Substitutions in a nanobody directed at a Deinococcus DUF4333 protein

The target was a DUF4333 domain-containing protein from Deinococcus, possibly a single domain of it: MTRPHLLLLLPCLLLTACKRGEVSDTDRQQTIQTQAIRYVQIAQVAAVNAFAEQGQKALPPTPCDDPMFGLKPGRVFTVQSCTLRTDDRGQATVAATFKEGFAVLGDAQGVRVVPEGDLPPLN

The starting nanobody, numbered sequentially rather than by an antibody scheme: QVQLVETGGGLVQAGGSLRLSCAASGRPLSHLAMAWFRQAPGTEREFVALINLFDDAYYADSVKGRFVISRDNDKNMAYLQMNSLKSEDTAIYYCGAILKPNPPVEGLEERVDYWGQGTQVTVSS

All structures and binding effects described here were computed, and none were measured.

The first design carried F54H in CDR2, which was computed to be unfavorable. The nanobody's Phe54 had rested against Ile42, Leu71 and Lys72 of the target, whereas the histidine variant could not be placed reliably. A smaller, more polar ring was probably a poor match for this largely nonpolar patch. The starting sequence remained the running best.

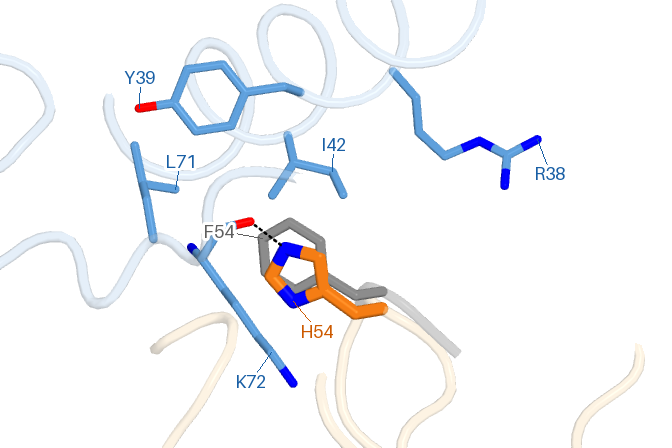
Close-up of F54H, with the old side chain in gray, the new one in orange, and target residues including Ile42, Leu71 and Lys72 in blue. Here and below, any dashes link polar atoms that lie close in one sampled model; some don't hold up in repeat predictions, and the text doesn't count them.

P101A, in CDR3, was expected to leave affinity about the same. The nanobody's Pro101 lay against target Ile42 and Ala46, while alanine only grazed target Ile42, Phe69, Gly70 and Leu71. The thinner contact carried no evident cost in this background, and the substitution was not kept.

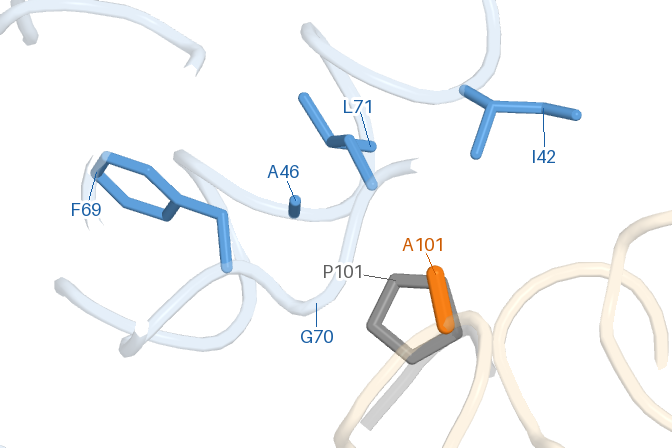
P101A with target residues Ile42, Ala46, Phe69, Gly70 and Leu71.

A reduction in affinity was expected from L53I. Leu53, in the nanobody's CDR2, sat on the target's helical residues Ile42 and Val45, and its replacement left the binding mode uncertain. Isoleucine is just as large and nonpolar but branches closer to the backbone, which suggested that shape mattered here. Leucine stayed.

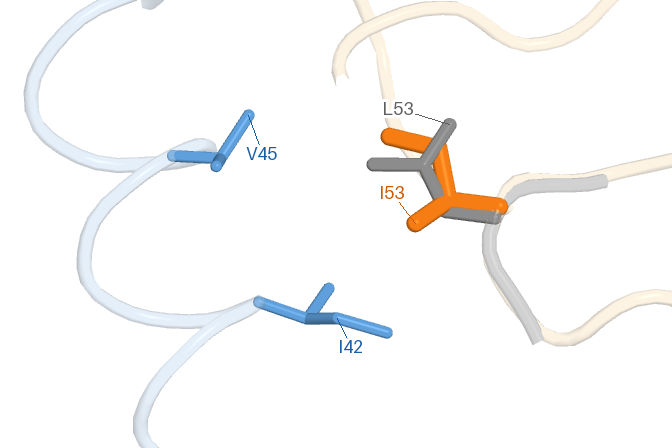
L53I beside target Ile42 and Val45.

L53Y was computed to be unfavorable as well. In place of leucine's fit against target Ile42 and Val45, the design gave no dependable model of the complex. The bulky, flat ring may have been hard to accommodate on the helix, and together the two variants pointed to a preference for leucine's particular shape.

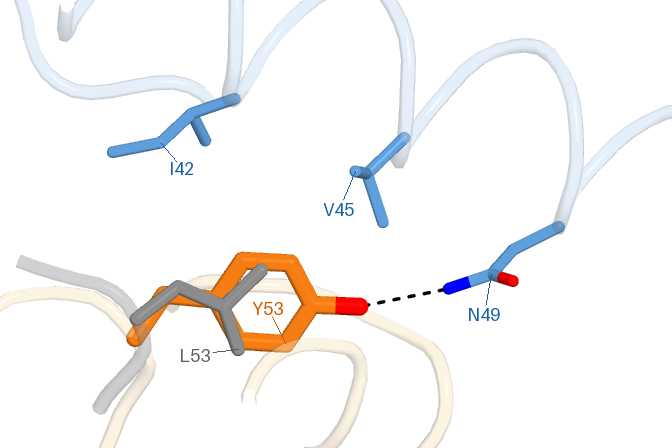
L53Y near Ile42, Val45 and Asn49 of the target.

D113Q was computed to be roughly neutral. Asp113, in the nanobody's CDR3, lay close to the similarly charged Glu53 of the target, and glutamine removed that pairing without forming a persistent contact of its own. Any repulsion was apparently too weak for its relief to matter, so the running best did not change.

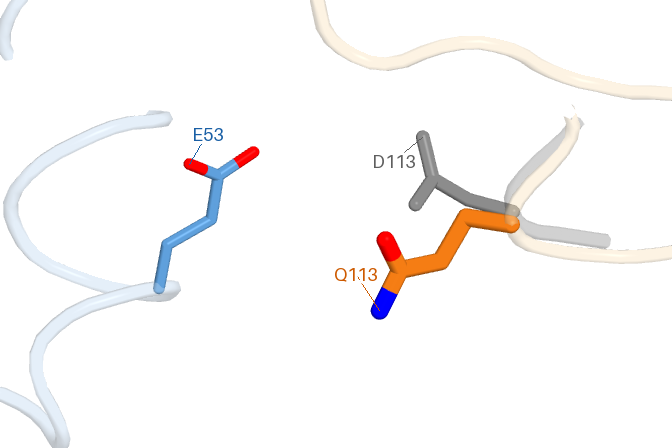
D113Q and target Glu53.

Little change in affinity was expected for D55E in CDR2. The nanobody's Asp55 only brushed target Arg38, and the longer glutamate made no lasting contact with the target. Extending the acid therefore did not produce a salt bridge at this seemingly peripheral position, and aspartate was retained.

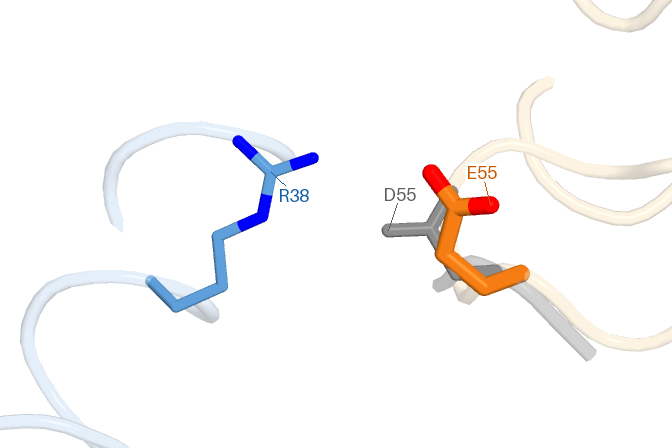
D55E shown with target Arg38.

In CDR1, H31V was expected to reduce affinity. The nanobody's His31 had leaned on target Val45 and formed a hydrogen bond from its backbone to target Asn49; with valine, the arrangement of the complex was in doubt. Valine has the same backbone groups, so the loss may have reflected a shorter reach toward the helix or a shift in the loop. The design was set aside.

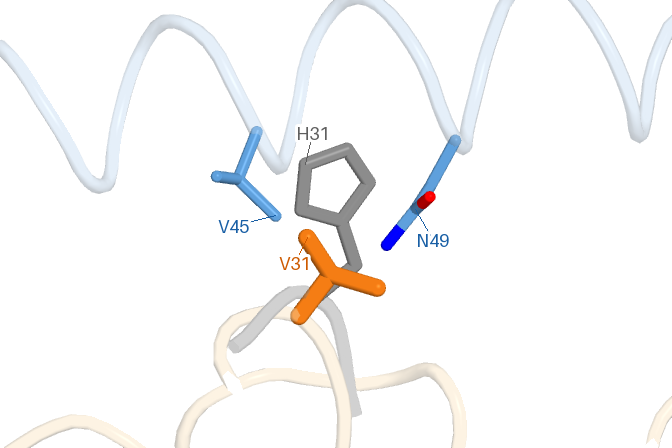
H31V next to target Val45 and Asn49.

The CDR2 substitution D56E was computed to make little difference. The nanobody's Asp56 formed a salt bridge with target Lys72, and glutamate preserved it while also lying against the lysine. Either length of acid appeared to serve, and with no gain from the added contact, the starting sequence continued as the running best.

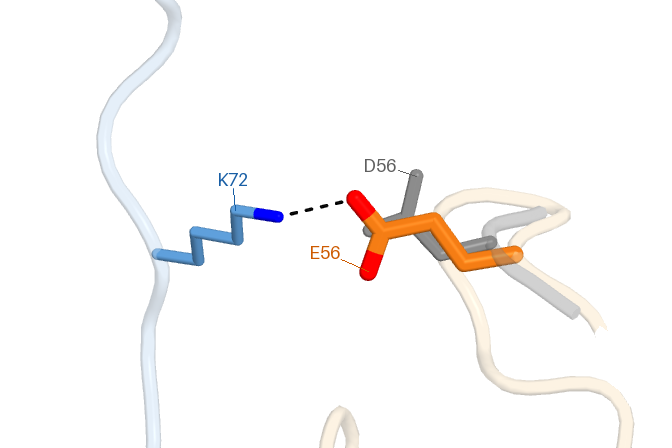
D56E with Lys72 of the target.

R27Y was expected to enhance affinity. Arg27, in the nanobody's CDR1, made a hydrogen bond to target Asn49, and tyrosine both bonded to that residue and packed against it. A fairly rigid ring with a polar tip plausibly suited the exposed helical amide better than a long, flexible, charged chain. This design became the running best.

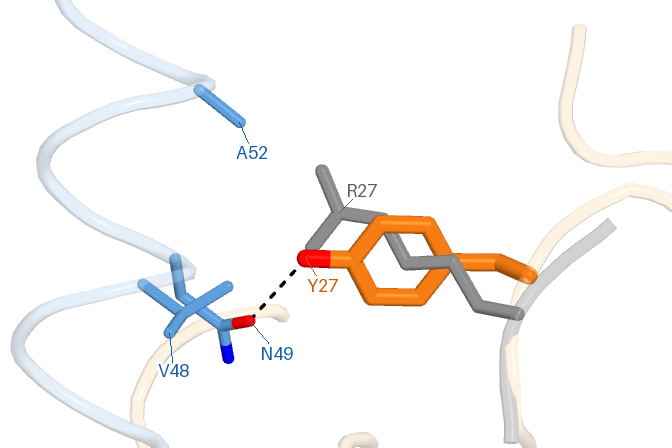
R27Y alongside target Val48, Asn49 and Ala52.

Added to the R27Y design, P101T was computed to be unfavorable. The nanobody's Pro101 here contacted target Ile42, Ala46 and Leu71. Threonine kept Ile42 and Ala46, lost Leu71 and made a hydrogen bond to the backbone of target Phe69.

Contacts also shifted elsewhere. The nanobody's Lys100 gained a salt bridge with target Glu53 but lost its hydrogen bond to the backbone of target Met68. Its Tyr27 no longer packed against target Asn49, and the backbone of its Leu53 lost a hydrogen bond to target Arg38. Changes across all three loops suggested that proline had helped to position the nanobody, and it was retained.

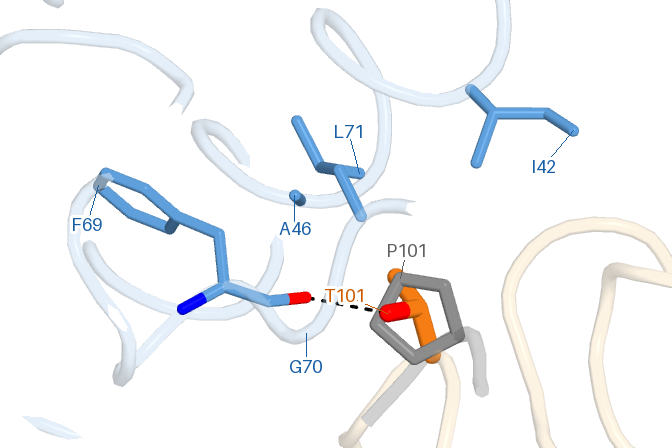
P101T among target residues Ile42, Ala46, Phe69, Gly70 and Leu71.

K100S was expected to reduce affinity sharply. In the running best, CDR3 residue Lys100 hydrogen-bonded to the backbone of target Met68, and the serine design yielded no trustworthy placement on the target. Serine is much shorter and uncharged, so it probably could not supply what looked like an important anchor. Lysine remained in place.

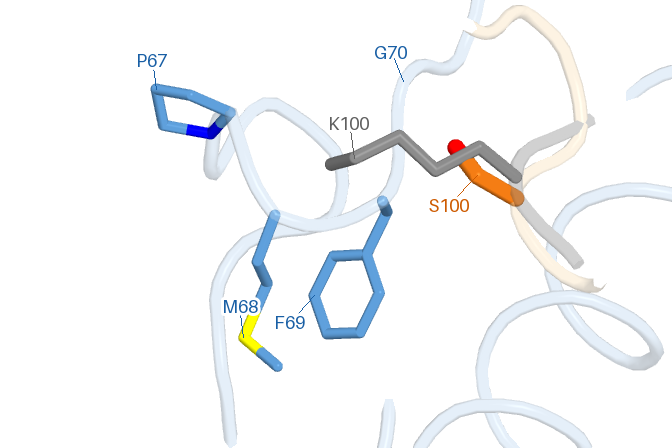
K100S with target Pro67, Met68, Phe69 and Gly70.

F54W was computed to be strongly favorable. Tryptophan engaged the same target residues as the nanobody's Phe54 had: Ile42, Leu71 and Lys72. Its broader ring presumably covered more of the two aliphatic side chains and the hydrocarbon stem of the lysine. That reading also fitted the decline with the smaller, more polar histidine. The running best now carried R27Y/F54W.

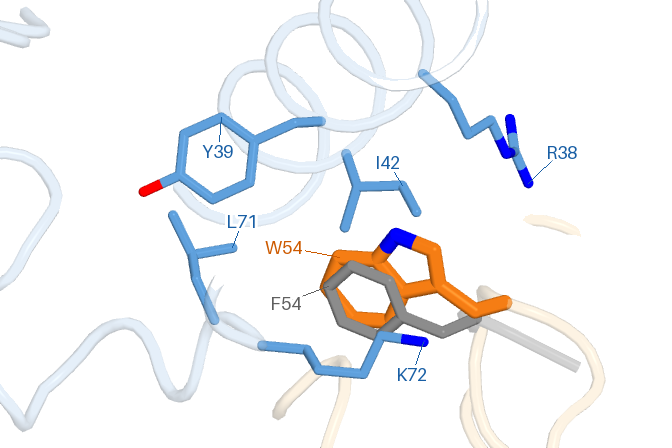
F54W with target Arg38, Tyr39, Ile42, Leu71 and Lys72.

Lower affinity was expected for L99I in CDR3. Like the nanobody's Leu99, isoleucine made a backbone hydrogen bond to target Asn49 and lay against both that residue and target Glu53. Nearby, however, the nanobody's Pro101 lost contact with target Ala46. Branching next to the backbone may have nudged the loop out of its preferred position, and the substitution was dropped.

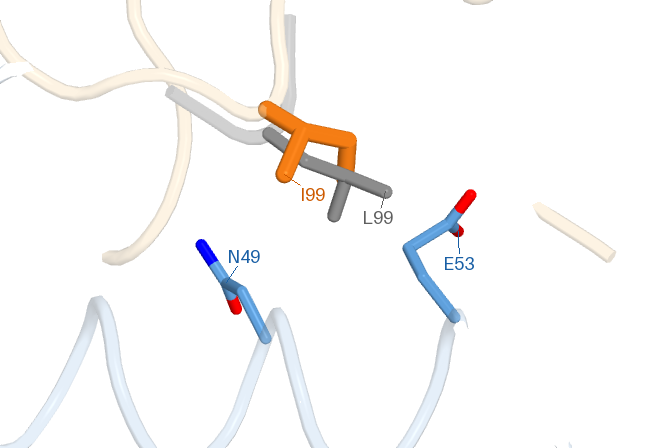
L99I beside target Asn49 and Glu53.

D56L was computed to be strongly unfavorable. Leucine still touched target Lys72 but could not form the salt bridge that the nanobody's Asp56 had made, and the nanobody's Pro101 also lost contact with target Leu71. Given the earlier tolerance of glutamate, the missing negative charge was the likely cause. R27Y/F54W remained the running best.

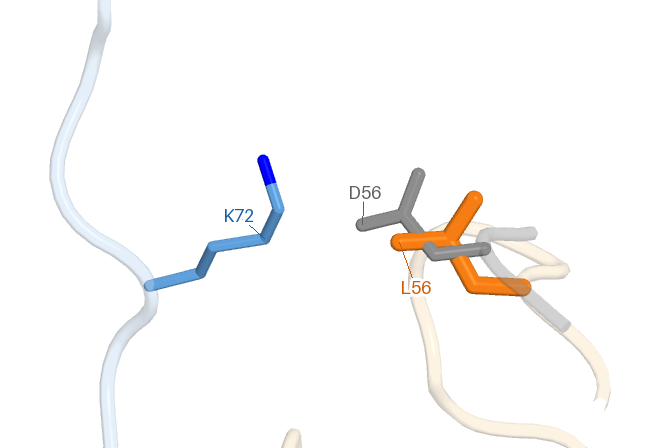
D56L and target Lys72.

When P101A was made in the R27Y/F54W design, it was expected to reduce affinity greatly. The nanobody's proline had been seated against target Ile42, Ala46 and Leu71, whereas alanine made only glancing contact with target Ile42, Phe69, Gly70 and Leu71. Alanine had behaved similarly in the starting sequence at no cost, so these contacts alone did not explain the difference. The improved interface may have depended more on proline's bulk and rigidity, and proline was kept.

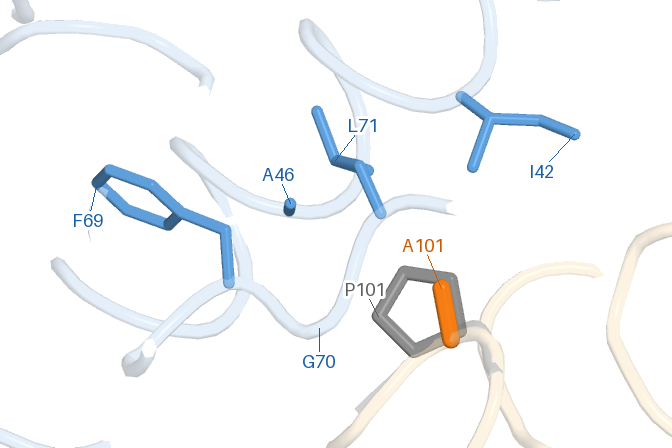
P101A shown against target Ile42, Ala46, Phe69, Gly70 and Leu71.

An enhancement in affinity was expected from L99M. Methionine reproduced the contacts of the nanobody's Leu99, with a backbone hydrogen bond to target Asn49 and packing against target Asn49 and Glu53, so no new partner accounted for the gain. An unbranched, flexible chain may have settled more easily along the helix, consistent with the opposite result for isoleucine. R27Y/F54W/L99M became the running best.

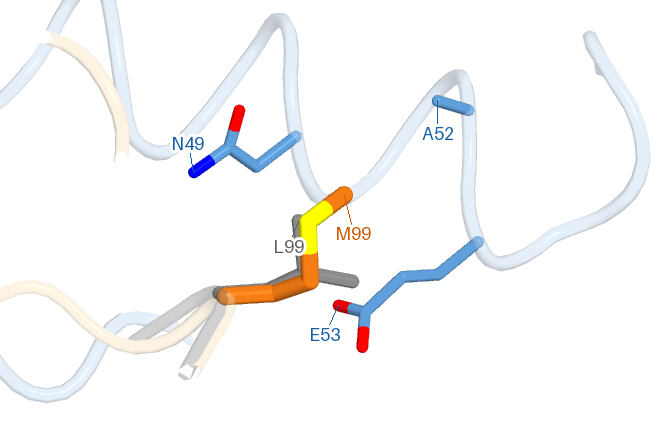
L99M with Asn49, Ala52 and Glu53 of the target.

For D56Y, the computed effect was highly unfavorable. Tyrosine lay against target Lys72 without the salt bridge of the nanobody's Asp56, and the backbone-to-backbone hydrogen bond between the nanobody's Asn102 and target Gly70 disappeared. As with leucine, contact with the lysine did not appear to compensate for losing the charge pair. Aspartate was retained.

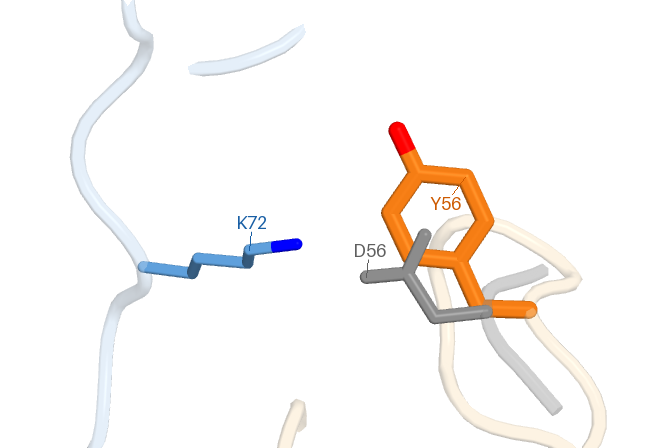
D56Y next to target Lys72.

In the R27Y/F54W/L99M design, P101A was expected to cause a large reduction in affinity. The nanobody's Pro101 fitted against target Ile42 and Ala46, while alanine merely skimmed target Ile42, Phe69, Gly70 and Leu71. The result supported the inference that proline mattered more once the surrounding interface had improved, and the running best was unchanged.

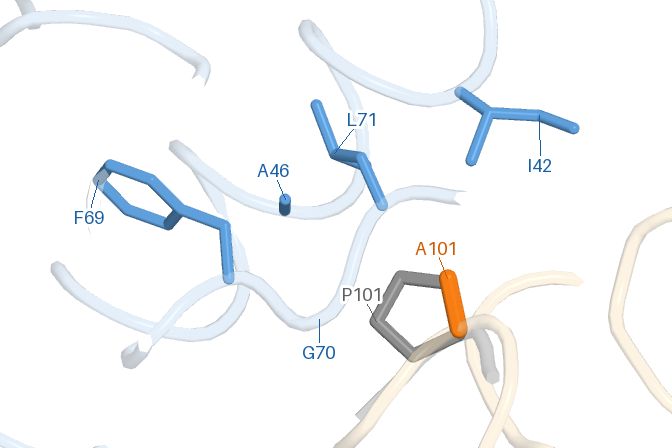
P101A near Ile42, Ala46, Phe69, Gly70 and Leu71 of the target.

The best design overall was R27Y/F54W/L99M, which was computed to be far more favorable than the starting nanobody and had a confidently modelled interface. Its sequence was: QVQLVETGGGLVQAGGSLRLSCAASGYPLSHLAMAWFRQAPGTEREFVALINLWDDAYYADSVKGRFVISRDNDKNMAYLQMNSLKSEDTAIYYCGAIMKPNPPVEGLEERVDYWGQGTQVTVSS

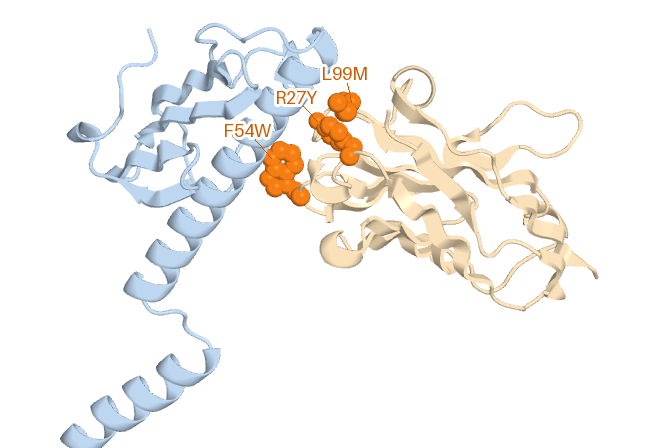
The whole final complex, with the target in pale blue, the nanobody in pale orange and the side chains changed by R27Y/F54W/L99M as orange spheres.

Taken together, the predictions favored a binder that covered the target's helical face from Ile42 to Glu53 and the neighboring stretch from Met68 to Lys72. The nonpolar part called for well-fitted hydrophobic side chains. A large aromatic at nanobody position 54, best of all tryptophan, covered target Ile42, Leu71 and Lys72, while the nanobody's Leu53 and His31 met target Val45 and its Pro101 met target Ile42 and Ala46. Around target Asn49, the predictions favored combining hydrogen bonds with packing, through tyrosine at nanobody position 27 and flexible methionine at 99.

The favored polar anchors were an acid at nanobody position 56, paired with target Lys72, and lysine at 100. In the best design, that lysine formed a salt bridge with target Glu53 and both packed against target Met68 and bonded to its backbone. The substitutions tried at nanobody positions 55 and 113 made little computed difference.

On the nanobody, the predictions argued against branching next to the backbone at 31, 53 and 99, tyrosine at 53, a small polar ring at 54, an uncharged residue at 56 and a short side chain at 100. They also disfavored replacing its Pro101 in the improved designs, even though alanine had been tolerated there at the start.